The target was an RNA polymerase sigma factor of the sigma-70 family from Clostridium, a class of protein that directs the polymerase to promoters.

Target sequence: MSIGTKVLRFYNLSKYRADESINEKINKTEFIELIEANKLPLYRLAKGIVKNEHDIQDAVNESILKAFENLGKLKNRECFKPWLMRILVNECYALLKRQKKVKLEENMTIYDLYYEENNQHELMDEIDKLELEFRTVLILFYYEDMSIKSISEVLNISQGTIKSRLSRAKAKLKVILDESEGGV

The starting design was a helical minibinder of 63 residues.

Starting sequence: MDELEEAFKDKLREMGGFSEDLIDRLAKAAMKEVAEADPGKTPEEAAEEFYQFIKKVFSLVSR

Predicted structure:
């Protein structure tokens, strides 16, 4: 092995490791930027699944922590948003399961969950009137502008099911919107 | 390390907006960051840097 070959391998190894470090691990500065770009999307999705502000904040914060802890599992940086949204959905569903179990045991807490209803003018308010499965796909499709493929990855549901839910969700939302506009 | 972890939890409690479970999780993450910190940083410096990171990414959107 010639000296020139050793220098080229060393240079490429050094440069390659620097690139691998950047590509394999999103550094803290990059993570901050990615989270800042996705905080509102995270909040919006969480609000569509869980109702009270403390639960929304808990789900968002827990999702951010899990994303940070698991950055090494992200294979493609372009997938950060759908990957983060999947973590959030899982956290929101975990919160709902815990609250349902606790509230069924105490009973009175269920009323607190249905206590908050005020905003009827924004599209999110109309989406909130739908069953959870329809709310989730509408938020991801309309607000987050996600493809069916990405929504399928976020929700871990087949693309066929997503298409079907989205079609049904749009129809239901149209009925709600027509009623809200006060058609005589 | 235990002393640093408990001090870190207290800072998170003062910040507000975290459940005790999340505080425990964040403090454990901070101690991993301290353990993996560059050799030129004290544990206290590494913990403070991570606390500032937490403030940036976990500060609530109030909207």
């Amino acid at each position: 092995m010639s000296i020139g070959t050793k220098v080229l391998r060393f240079y490429n190894l050094s440069k390659y490791r620097a690139d691998e470090s950047i590509n394999e691990k999103i550094n803290k500065t990059e993570f901050i930027e990615l989270i800042e770009a996705n905080k509102l999307p995270l909040y919006r999705l969480a609000k569509g699944i869980v109702k009270n502000e403390h639960d929304i904040q808990d789900a968002v914060n827990e999702s951010i922590l899990k994303a940070f802890e698991n950055l090494g599992k992200l294979k493609n940086r372009e997938c950060f948003k759908p990957w983060l949204m999947r973590i959030l959905v899982n956290e929101c569903y975990a919160l709902l399961k815990r609250q349902k179990k606790v509230k069924l045991e105490e009973n009175m807490t269920i009323y607190d969950l249905y206590y908050e209803e005020n905003n009827q003018h924004e599209l999110m308010d109309e989406i909130d009137k739908l069953e959870l499965e329809f709310r989730t796909v509408l938020i991801l499709f309309y607000y987050e502008d996600m493809s069916i493929k990405s929504i399928s990855e976020v929700l871990n549901i087949s693309q066929g099911t997503i298409k079907s839910r989205l079609s049904r969700a749009k129809a239901k939302l149209k009925v709600i919107l027509d009623e809200s506009e006060g058609g005589v | 390390m235990d002393e640093l972890e408990e001090a870190f939890k207290d800072k998170l409690r003062e910040m507000g907006g975290f459940s005790e479970d999340l505080i425990d999780r964040l403090a454990k993450a901070a101690m991993k960051e301290v353990a993996e910190a560059d050799p030129g940083k004290t544990p206290e410096e590494a913990a403070e840097e991570f606390y500032q990171f937490i403030k940036k990414v976990f500060s609530l959107v109030s909207r």

The site was a helical surface of the target, where the hydrophobic Phe31, Ile32, Ile35, Ile64, Leu65 and Phe68 lay among polar residues such as Lys28, Asn61, Glu62 and Glu69. The binder faced it mainly with its second and third helices. All structures and binding outcomes described here were computed rather than measured.

## Trial 1: position 53

Mutating phenylalanine 53 to tyrosine gave a poorer predicted binder. In the third helix, Phe53 had rested against the target's Lys28, Phe31, Ile32 and Phe68, whereas the variant could not be placed reliably. The added hydroxyl may have been hard to accommodate in these largely nonpolar surroundings.

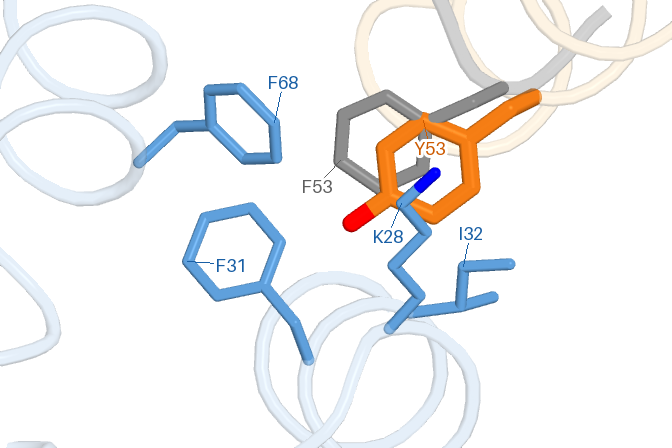
Phenylalanine 53 (gray) to tyrosine (orange), with target Lys28, Phe31, Ile32 and Phe68 in blue. In every panel, a dashed line is a polar contact in that particular model; the text follows the consensus of the predictions, so the two can differ.

## Trial 2: position 29

Changing alanine 29 to leucine raised predicted affinity. From the second helix, alanine had only grazed the target's Leu65 and Glu69, while leucine reached Phe68. Covering this aromatic ring probably outweighed small packing losses elsewhere. The variant became the parent sequence, the best so far and the basis for further mutation.

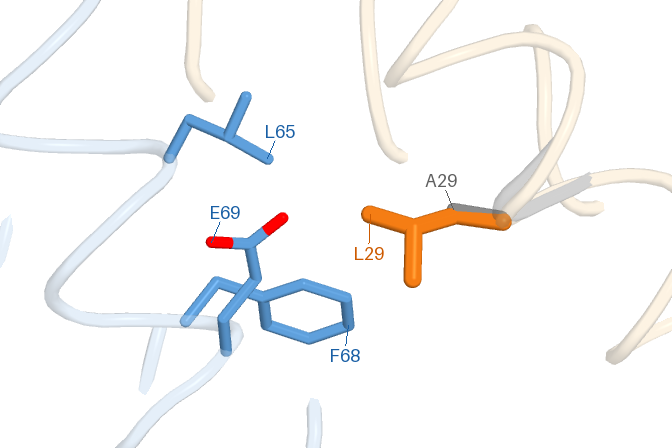
Alanine 29 to leucine near target Leu65, Phe68 and Glu69, with the old binder overlaid on the new pose.

## Trial 3: position 26

The mutation of leucine 26 to tyrosine was strongly disfavored by the calculation. Leu26, in the second helix, had packed against the target's Leu65, and no dependable pose emerged with tyrosine. A long, rigid ring may not have fitted between the helices.

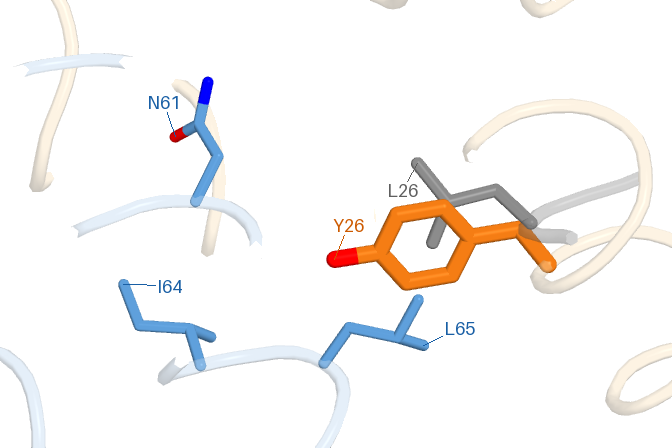
Leucine 26 to tyrosine, with target Asn61, Ile64 and Leu65.

## Trial 4: position 58

Replacing phenylalanine 58 with asparagine brought a large predicted loss. This third-helix ring had covered the target's Asn61, Ile64 and Leu65; without it, the binder's placement became uncertain. A small polar amide was presumably a poor partner for the two aliphatic side chains.

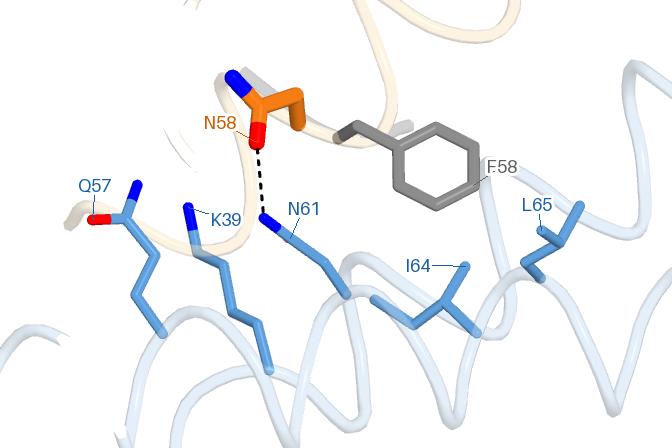
Phenylalanine 58 to asparagine, with target Lys39, Gln57, Asn61, Ile64 and Leu65.

## Trial 5: position 25

With arginine 25 changed to leucine, predicted affinity was much lower. From the second helix, Arg25 had formed salt bridges with the target's Glu62 and Glu69 while lying against Leu65. Leucine offered nonpolar surface but no charge, which may explain why no convincing complex was found.

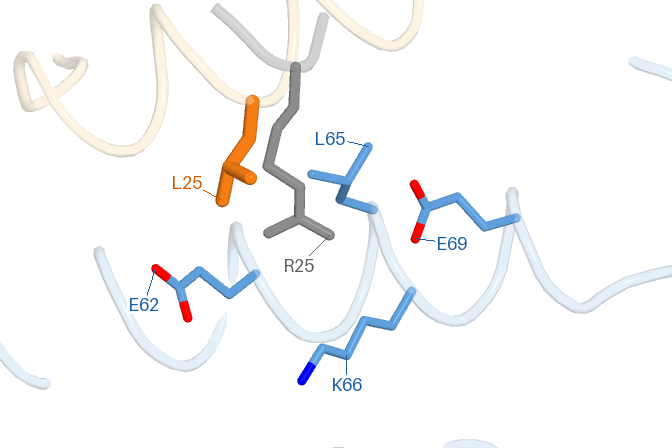
Arginine 25 to leucine, with target Glu62, Leu65, Lys66 and Glu69.

## Trial 6: position 56

The mutation of lysine 56 to tyrosine was predicted to be harmless, but no real improvement. Both side chains packed from the third helix onto the target's Ile32, suggesting that this contact did not depend on charge. The binder's Arg63 gained contacts with the target's Tyr43 and Gln57, to no evident benefit. The parent sequence kept its lysine.

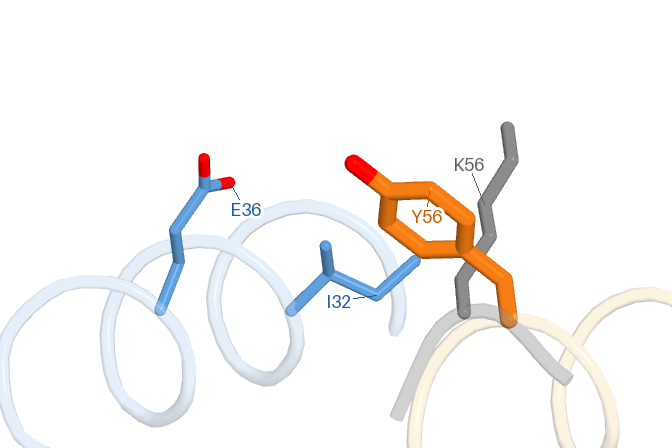
Lysine 56 to tyrosine, with target Ile32 and Glu36.

## Trial 7: position 25

Mutating arginine 25 to tyrosine made a far poorer predicted binder, with no trustworthy pose. Tyrosine can donate a hydrogen bond, but it cannot replace salt bridges to the target's Glu62 and Glu69. Together with the leucine variant, this pointed to a need for positive charge.

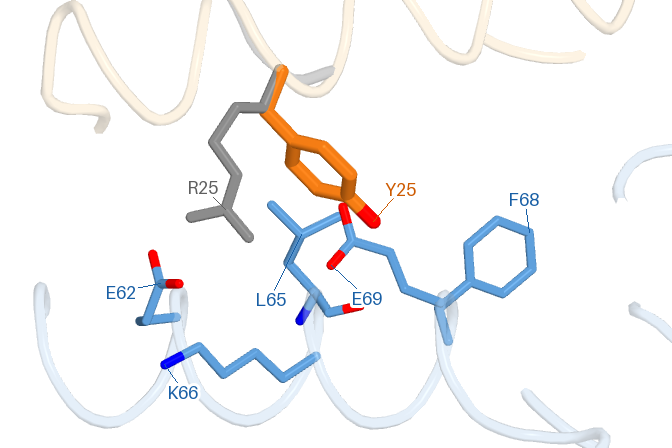
Arginine 25 to tyrosine, overlaid on the earlier pose, with target Glu62, Leu65, Lys66, Phe68 and Glu69.

## Trial 8: positions 18 and 53

Changing phenylalanine 18 to threonine together with phenylalanine 53 to methionine lowered predicted affinity. The loop residue Phe18 had leaned on the target's Asn61, but threonine made no lasting contact. Met53 retained the target's Ile32 and Phe68 while losing Lys28 and Phe31.

The pose shifted, adding backbone hydrogen bonds to the target's Lys39 and Asn61 but pulling the binder's Phe50 off Lys28. Reduced aromatic packing was a plausible cause of the loss, though neither mutation was tested alone.

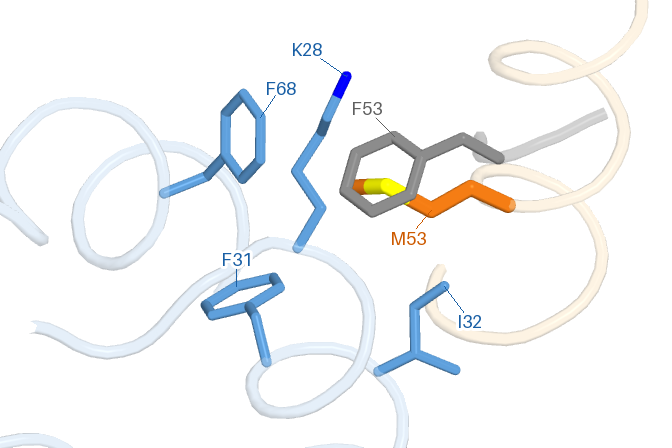
Phenylalanine 53 to methionine, with target Lys28, Phe31, Ile32 and Phe68.

## Trial 9: position 58

The mutation of phenylalanine 58 to leucine was predicted to be harmful. Leucine still met the target's Asn61 but no longer reached Ile64 or Leu65. The penalty was milder than with asparagine, suggesting that hydrophobic character helped but that the ring's size also mattered.

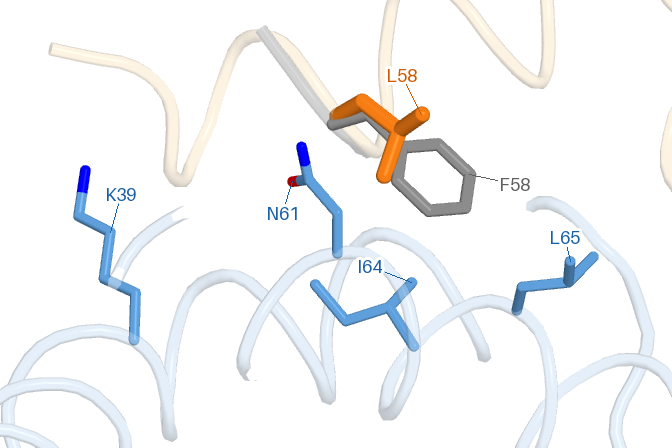
Phenylalanine 58 to leucine, with target Lys39, Asn61, Ile64 and Leu65.

## Trial 10: position 53

Changing phenylalanine 53 to threonine was disfavored by the calculation. Of the ring's target partners, the short side chain kept only Ile32, and the binder's Phe50 again lost Lys28. A new backbone hydrogen bond to the target's Lys39 and added packing on Ile64 did not compensate. The position seemed to need both bulk and a nonpolar tip, since threonine lacked the first and tyrosine the second.

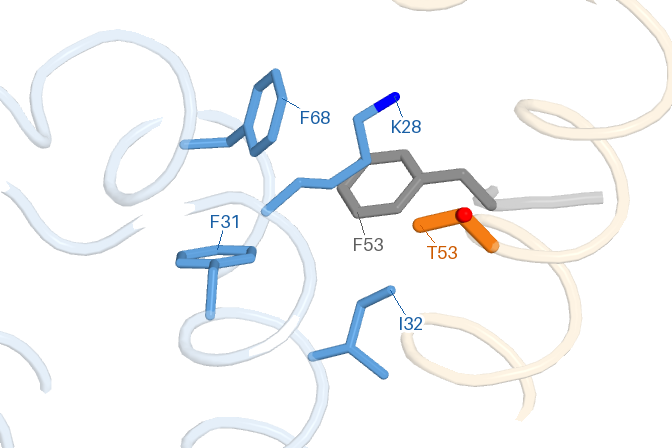
Phenylalanine 53 to threonine, with target Lys28, Phe31, Ile32 and Phe68.

## Trial 11: positions 56 and 57

Mutating lysine 56 to glutamate and valine 57 to leucine produced a predicted gain. Glu56 packed on the target's Ile32, as lysine had. Its third-helix neighbor Leu57 kept valine's contacts with the target's Phe31, Ile32 and Ile35 and extended to Ile64. Elsewhere, the binder's Leu60 gained packing on Ile32, and its Arg63 formed a salt bridge with the target's Glu53.

Fuller hydrophobic packing may have contributed, but the effects of the two mutations could not be separated. Both entered the parent sequence.

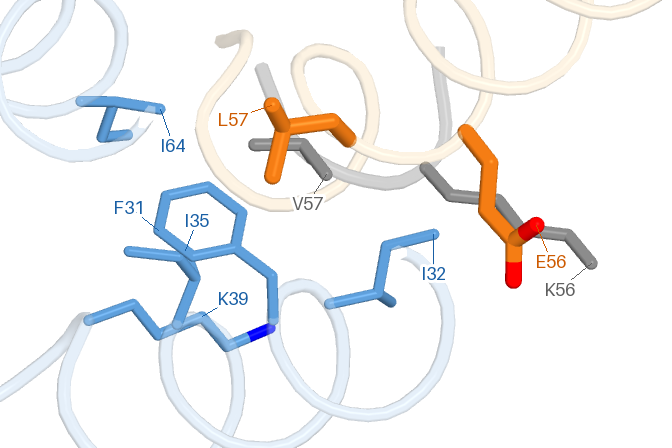
Valine 57 to leucine and lysine 56 to glutamate, with target Phe31, Ile32, Ile35, Lys39 and Ile64.

## Trial 12: position 61

Predicted affinity fell when valine 61 was changed to serine. Near the end of the third helix, Val61 had packed on the target's Val60 and Ile64 and made backbone hydrogen bonds with Tyr43 and Gln57. Serine merely brushed the surface, and the binder's Leu60 lost the target's Ile32 and Ile35. Valine's branched, nonpolar side chain probably helped seat this end of the helix.

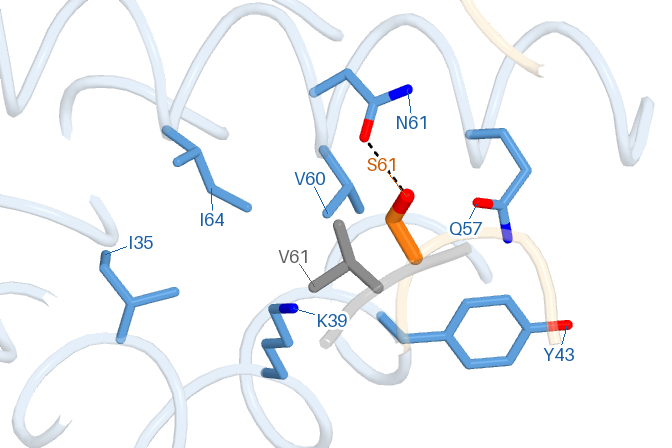
Valine 61 to serine, with target Ile35, Lys39, Tyr43, Gln57, Val60, Asn61 and Ile64.

## Trial 13: position 50

The mutation of phenylalanine 50 to tyrosine gave a poorer predicted binder. Both rings packed from the third helix against the target's Lys28 and Phe68, so the contacts did not explain the difference. A cost for partly burying the hydroxyl was one possibility.

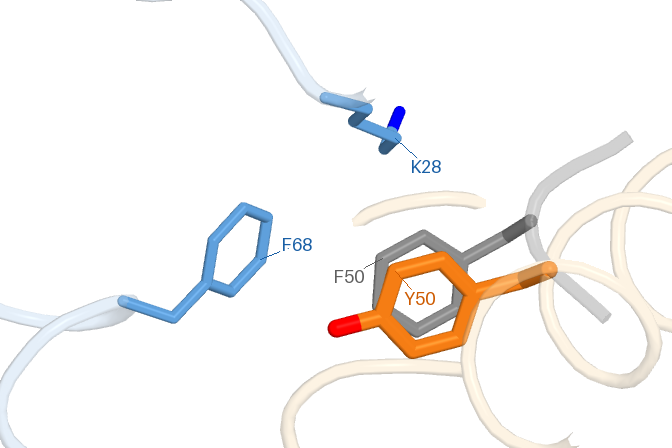
Phenylalanine 50 to tyrosine, with target Lys28 and Phe68.

## Trial 14: positions 25 and 57

Combining arginine 25 to isoleucine with leucine 57 to valine caused a large predicted loss, and the pose became unreliable. Isoleucine could not pair with the target's Glu62 and Glu69, and valine shortened the side chain that had spanned Phe31, Ile32, Ile35 and Ile64. Because earlier parent sequences had tolerated Val57, losing arginine was the likelier cause, although this trial did not isolate it.

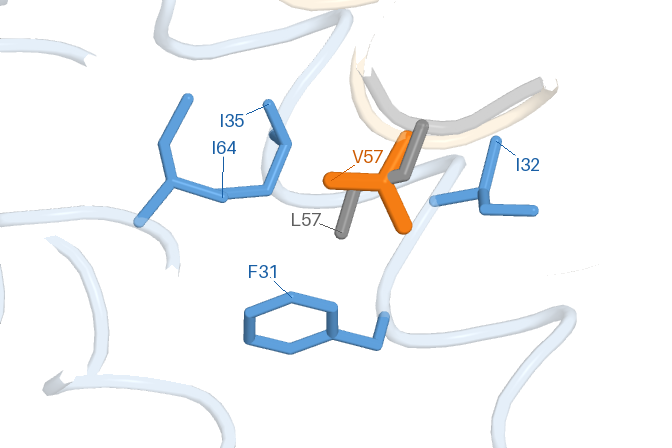
Leucine 57 to valine, overlaid on the earlier pose, with target Phe31, Ile32, Ile35 and Ile64.

## Trial 15: position 22

Changing leucine 22 to methionine was predicted to be helpful. In the parent sequence, this second-helix leucine had packed only on the target's Leu65; the longer, more flexible methionine also reached Asn61. The binder's Leu26 and Phe58 regained packing on Leu65, which had lapsed along the way.

Closer packing around Leu65 apparently outweighed the loss of the binder's Arg63 salt bridge and of a contact between its Leu29 and the target's Glu69. Met22 was carried forward.

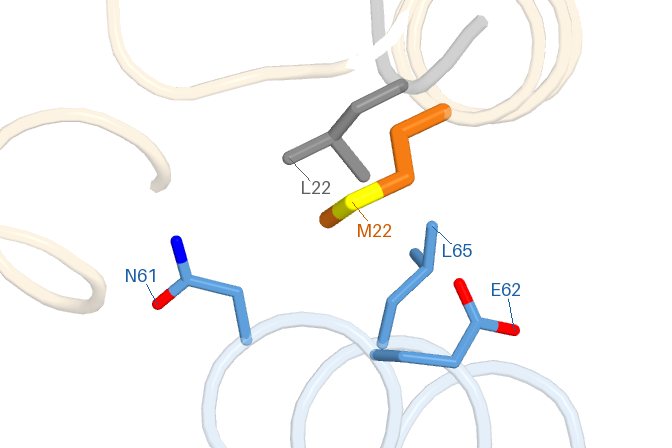
Leucine 22 to methionine, with target Asn61, Glu62 and Leu65.

## Trial 16: position 57

Mutating leucine 57 to tyrosine sharply lowered predicted affinity. Leucine had nestled among the target's Phe31, Ile32, Ile35 and Ile64, but the variant had no well-defined placement. A patch that accepted valine and leucine was probably too confined or too nonpolar for a phenol ring.

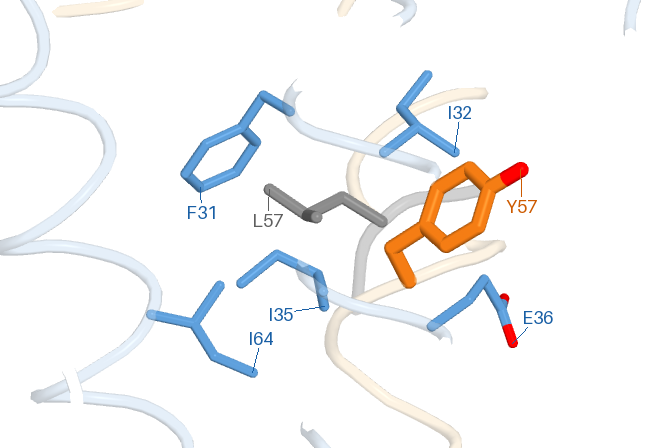
Leucine 57 to tyrosine, with target Phe31, Ile32, Ile35, Glu36 and Ile64.

## The resulting design

The best design came from trial 15 and differed from the start by Met22, Leu29, Glu56 and Leu57. It was a far better predicted binder, with a confidently modelled interface.

Final sequence: MDELEEAFKDKLREMGGFSEDMIDRLAKLAMKEVAEADPGKTPEEAAEEFYQFIKELFSLVSR

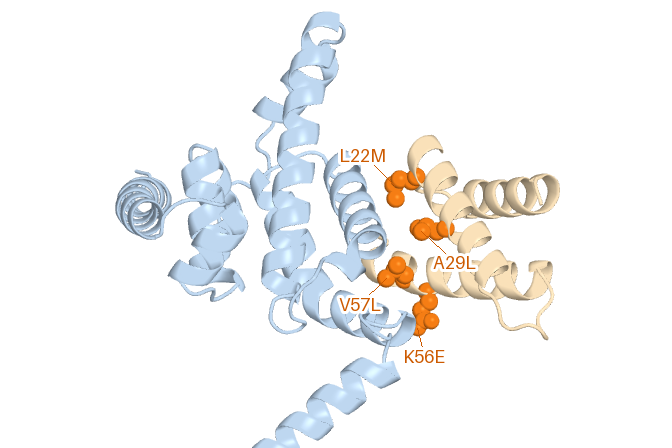
The whole final complex, with the target pale blue, the binder pale orange and the side chains that differ from the start as orange spheres.

## What this target wants from a binder

The predictions favored a continuous hydrophobic face. On the binder's third helix, this meant phenylalanines at 50 and 53 against the target's Lys28 and Phe68, and another at 58 over Ile64 and Leu65. Aliphatic side chains completed it, with Leu57 among the target's Phe31, Ile32, Ile35 and Ile64, and Val61 against Val60 and Ile64. On the second helix, Met22 and Leu26 covered the target's Leu65, and Leu29 reached Phe68.

Beside this face, the calculations favored keeping arginine at binder position 25 to bridge the target's Glu62 and Glu69, while position 56 accepted varied side chains. They disfavored uncharged replacements at 25, smaller side chains at 53, 58 and 61, and tyrosine at the packed positions 26, 50, 53 and 57.